The target is the Hth domain-containing protein from Halococcus thailandensis.

Target sequence: MIPVTEERDDEGQYSSSWSEADFLEALREFDGVAGTRDVAERVGCSRKTAYRWLTDLAEKNEIDQRTAGRELIWLLAEDG

Starting nanobody, numbered sequentially along the chain: QVQLQESGGGLVQAGGSLRLSCAGSGRTSDIQVNAWFRQAPGKEREFVSSIFPSDGSTVYRDSVKGRFTIARDNAANAVYLQMNSLKPEDTAVYYCAAYAAGKSGLYWGQGTQVTVSS

Every structure and binding effect described here is a computational prediction, not a measurement.

Carrying S104K, G105Y and L106F in CDR3, the first candidate is predicted to bind far worse than the starting design, which remains the template. Originally, S104 and G105 only graze the target's F30 and D38, while L106 rests against its D31. With three larger side chains, no reliable binding pose emerges. Crowding is plausible, but no single substitution can be blamed.

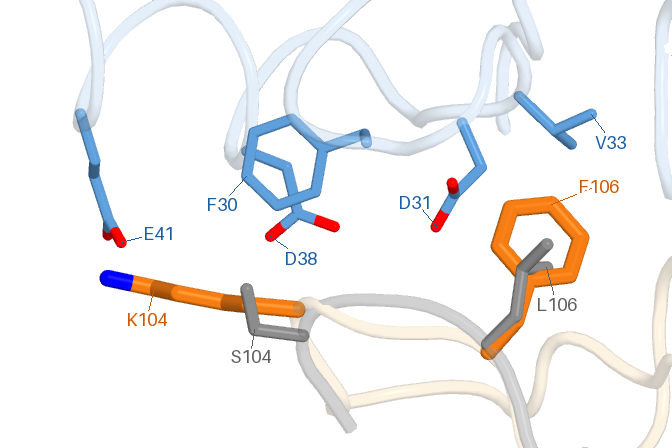
L106F and S104K, overlaid on the template's pose near target F30, D31 and D38, with old side chains gray, new ones orange and target residues blue. In every panel, a dashed line is a polar contact in that particular model; a bond that most other predictions lack is treated as absent in the text.

For F52A in CDR2, the model expects binding to fall sharply. The phenylalanine lies across the target's R66, I73 and L75, and with alanine the binder cannot be placed with confidence. A lone methyl group probably covers too little of this largely nonpolar patch.

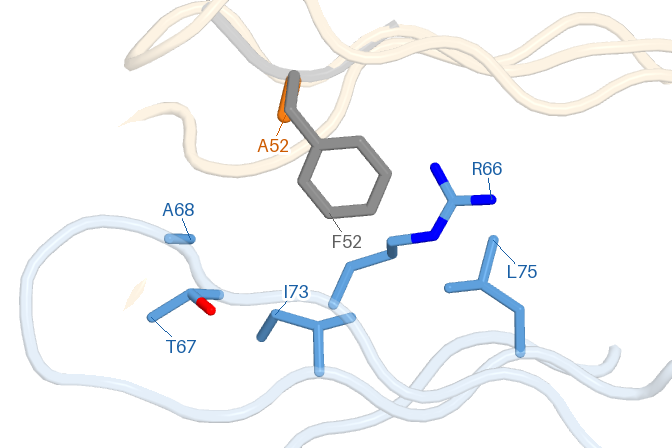
F52A, overlaid on the template's pose beside target R66, I73 and L75.

With S50L, also in CDR2, the predicted affinity rises substantially. Serine hardly reaches the target's L75, whereas leucine nestles against it, and the binder's F52 gains contact with target A68. Pairing two leucines buries nonpolar surface, a likely benefit in this setting. This candidate becomes the template.

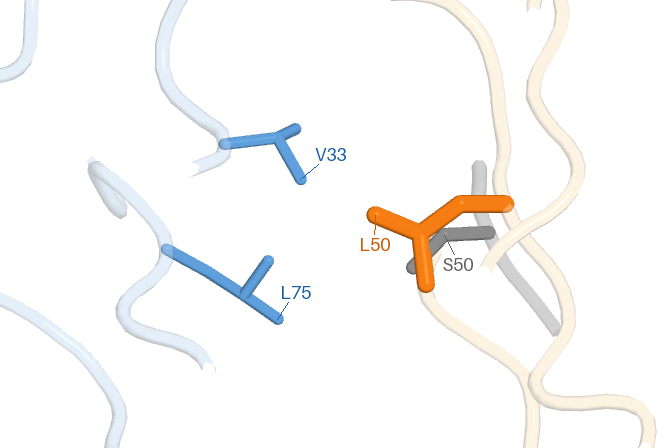
S50L with target V33 and L75.

Next comes Q32L in CDR1, and computed binding goes up. Glutamine touches the target's A68 and hydrogen-bonds to its E71. Leucine gives up that bond but sits against both residues, presumably suiting the alanine's methyl group and the glutamate's carbon stem. Meanwhile, the binder's Y99 switches a hydrogen bond from target D38 to E71. The template now includes L32.

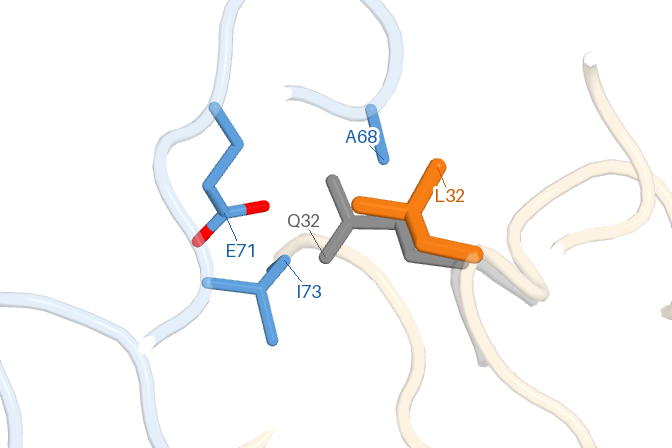
Q32L with target A68, E71 and I73.

The modelled interface after S57I in CDR2 is plausibly less stable. Serine brushes the target's R66, but isoleucine finds no lasting partner, and the binder's L32 loses touch with target A68. The branched side chain may disturb the loop while offering nothing in return, and S57 stays.

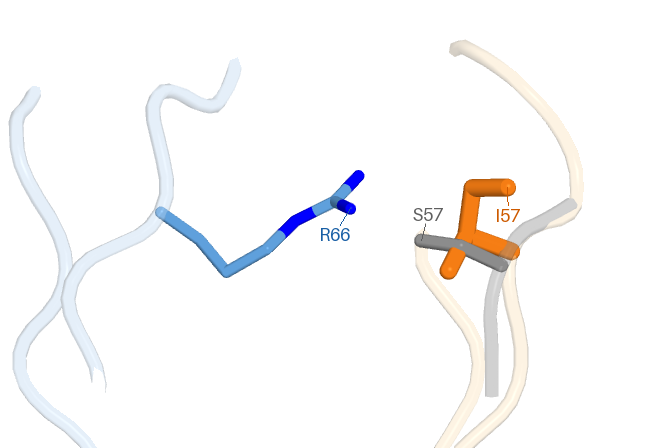
S57I beside target R66.

A candidate combining L50F, F52D and Y99I is expected to bind much more weakly than the template. In the template, L50 meets target L75, and F52 spans target R66, A68, I73 and L75. Y99, in CDR3, covers target V33, A34 and I73 and hydrogen-bonds to E71 and the G35 backbone. The candidate has no dependable pose. A charge on a nonpolar patch and the loss of tyrosine's hydroxyl could both hurt, though their effects cannot be separated.

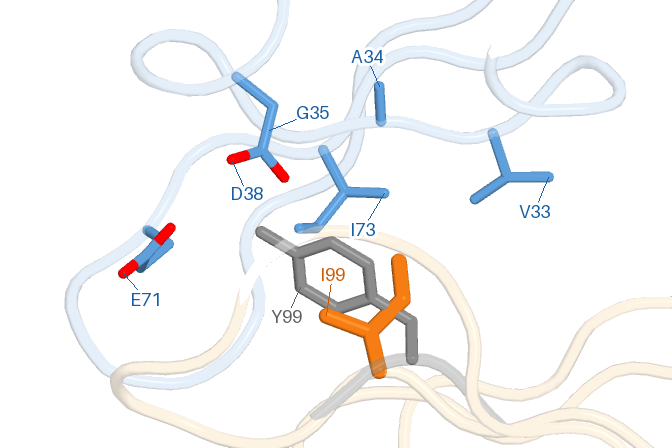
Y99I with target V33, A34, G35, E71 and I73.

For S104Y, G105L and L106V, the model forecasts a steep drop in binding. In the current template, S104 and the backbone of G105 both hydrogen-bond to the target's D38, and L106 leans on its V33. After the substitutions, the model settles on no convincing complex. This stretch of CDR3 may need small residues to approach the helix carrying D38.

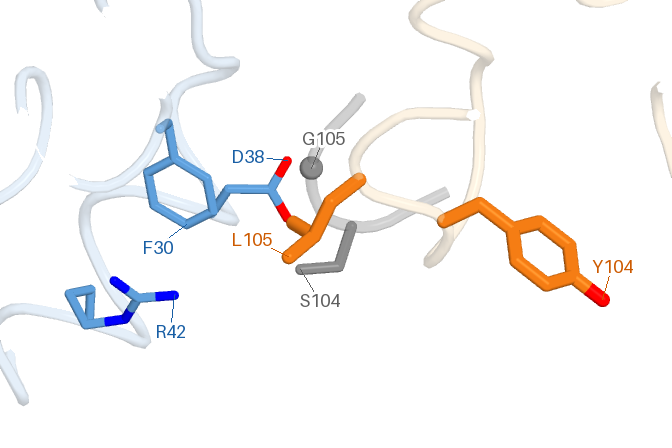
S104Y and G105L with target F30, D38 and R42.

With L50S, F52M and A100L together, the predicted affinity increases. Position 50 returns to a serine that scarcely meets target L75. Methionine at 52 keeps the ring's contacts with target R66 and A68 but gives up I73 and L75, and position 100 in CDR3 has no persistent target contact before or after.

Elsewhere, the binder's F47 reaches target A77, its V59 meets target D64, and its T58 gains a backbone hydrogen bond to target R66, while Y99 loses its bond to target E71. A slight reseating may compensate for the lost contacts, though no one substitution can take the credit. All three enter the template, so leucine at 50 is evidently not essential.

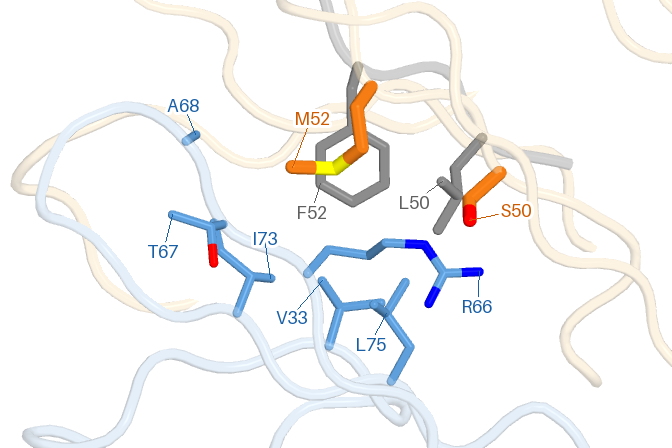
F52M and L50S with target R66, A68, I73 and L75.

When S54V, S57K and Y99V are introduced, computed binding goes down a long way. The two CDR2 serines only skim the target, S54 at T67 and A68 and S57 at R66. Y99 does much more, covering target V33, A34 and I73 and bonding to the G35 backbone. No trustworthy pose remains. Valine lacks tyrosine's reach, and lysine would bring a positive charge near R66, so there is more than one suspect.

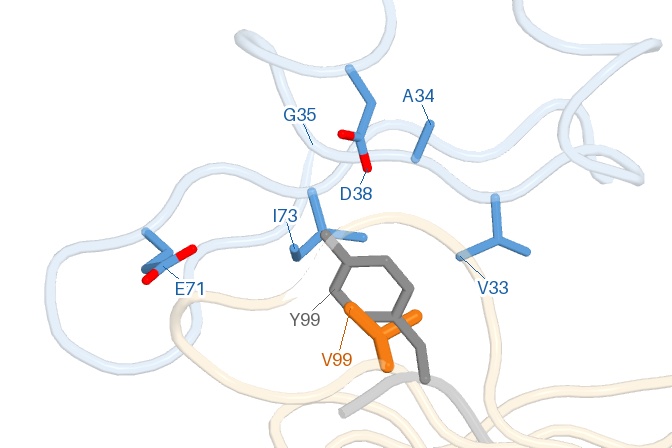
Y99V with target V33, A34, G35 and I73.

After L32F, the predicted interface is much less stable. Leucine fits against the target's A68 and E71, while phenylalanine leaves the binder's placement uncertain. Being hydrophobic is apparently not enough here, and the rigid ring may be too large or the wrong shape.

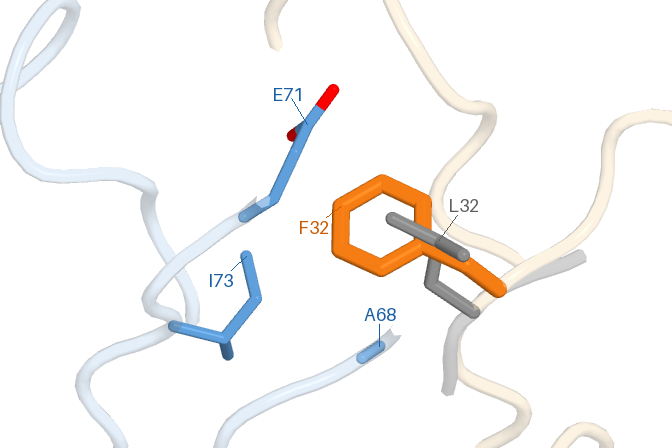
L32F with target A68, E71 and I73.

Carrying S57H, the binder is modelled as binding far worse than the template. Histidine makes fuller contact with target R66 than serine does, and the binder's G102 gains a backbone hydrogen bond to target E71. However, the binder loses three links: T58 to target R66, V59 to target D64, and R61 to the target's A77 backbone. Its D62 also ends up against the similarly charged target D79. As with isoleucine, extra bulk at 57 seems to cost contacts elsewhere.

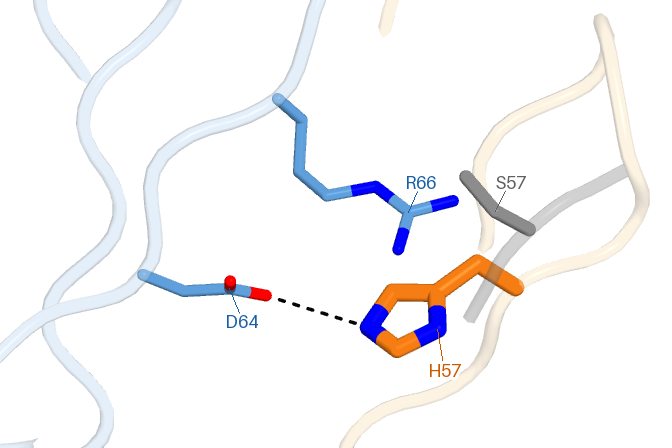
S57H with target D64 and R66.

For M52Q, the model expects a large loss of binding. Methionine lies along the target's R66 and A68, but glutamine yields no credible pose. The two are similar in length, which suggests that this site needs nonpolar character as well as reach.

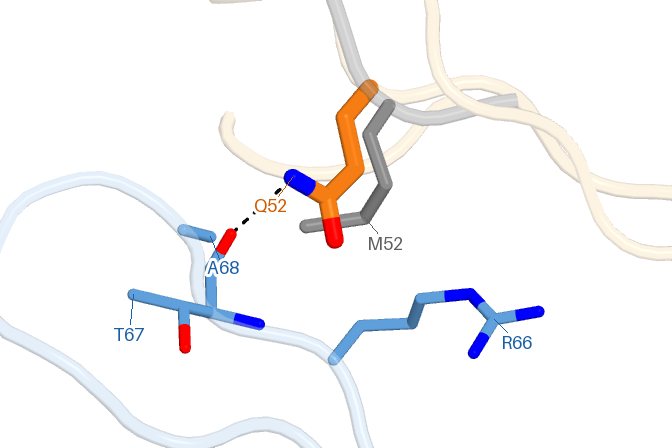
M52Q with target R66, T67 and A68.

With L32D, the computed affinity falls steeply. Aspartate keeps leucine's contact with target A68 but not with E71, whose negative charge probably repels it. The binder's F47 and M52 pick up target L75, and its V33 meets the target's V33. Against those gains, M52 leaves target A68, and hydrogen bonds vanish from the binder's R61 to target A77 and from its S104 to target D38.

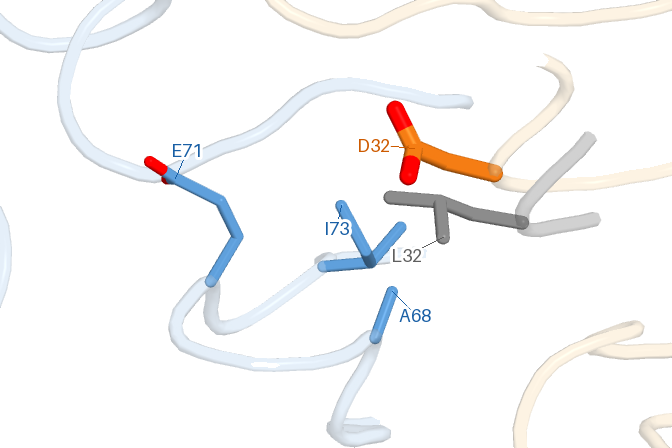
L32D with target A68, E71 and I73.

The next candidate has V59L, Y99N and S104R, and predicted binding goes down markedly. Leucine at 59 in CDR2 adds target L75 and A77 to the existing D64 contact. Arginine at 104 replaces serine's hydrogen bond to target D38 with salt bridges to D38 and E41. Asparagine at 99, though, retains only target V33, losing A34, I73 and the bond to G35. Losing the tyrosine may outweigh the gains, although it is not tested alone.

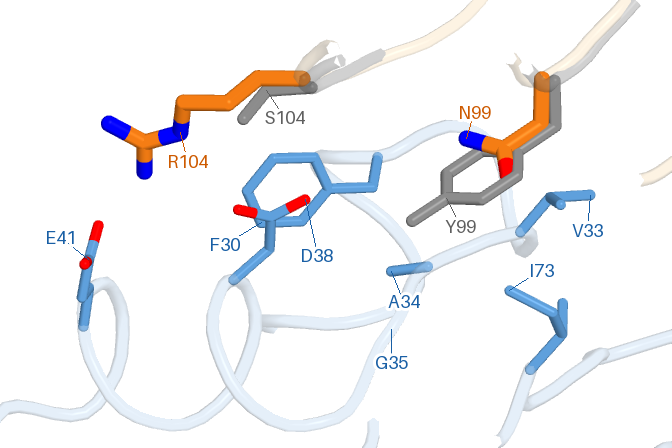
Y99N and S104R with target V33, A34, G35, D38, E41 and I73.

The interface after L32Q is predicted to be far less stable. Where leucine sits against target A68 and E71, the restored glutamine hydrogen-bonds to target E78, with the whole binder in a different pose. Glutamine does occupy the A68 site in the starting design, so the intervening changes may have made the binder more reliant on leucine.

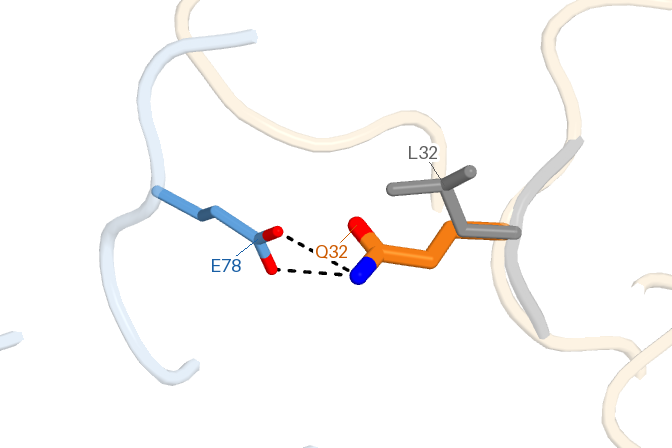
L32Q and target E78, with the template overlaid on the new pose.

Bearing S57I, T58I and L106G, the binder is expected to bind much worse than the template. Beforehand, S57 lightly touches target R66, T58 makes a backbone hydrogen bond to it, and L106 contacts target V33. Afterwards, the model finds no firm arrangement. S57I is already unfavorable alone in an earlier template, and glycine removes a nonpolar contact, but each substitution's share is unknown.

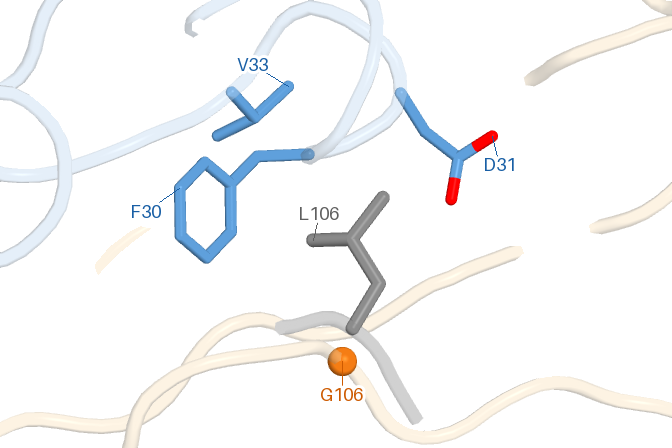
L106G, overlaid on the template's pose near target F30, D31 and V33.

The best design overall is the surviving template, which differs from the start by Q32L, F52M and A100L. It has a confidently modelled interface and is predicted to bind far better than the starting nanobody.

Final sequence: QVQLQESGGGLVQAGGSLRLSCAGSGRTSDILVNAWFRQAPGKEREFVSSIMPSDGSTVYRDSVKGRFTIARDNAANAVYLQMNSLKPEDTAVYYCAAYLAGKSGLYWGQGTQVTVSS

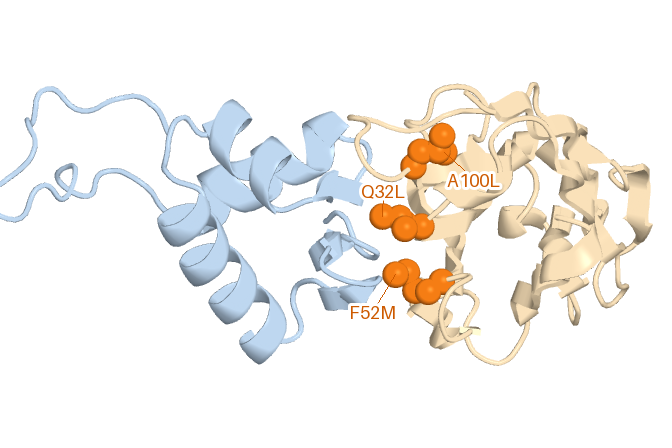
The final complex, with the target pale blue, the binder pale orange and side chains that differ from the start as orange spheres.

Against this target, the predictions favor well-fitted nonpolar side chains on its strands. Binder position 32 prefers leucine against target A68 and E71, while 52 needs a sizeable hydrophobic residue, methionine or phenylalanine, along target R66. Tyrosine at 99 appears worth keeping for its cover of target V33, A34 and I73 and its bond to G35, though it is only ever replaced alongside other changes. Leucine at 50 helps in the starting design with F52, but the best design manages with serine.

Around this core, the favored design keeps serine at 104 bonded to target D38, L106 against target V33, and T58 and V59 beside target R66 and D64. Its framework contributes salt bridges from R45 to target D31 and from R61 to target E78. The predictions argue against aromatic, acidic or amide side chains at 32, tiny or polar ones at 52, and added bulk at 57. They also discourage gaining a local contact at the expense of those that hold the binder in place.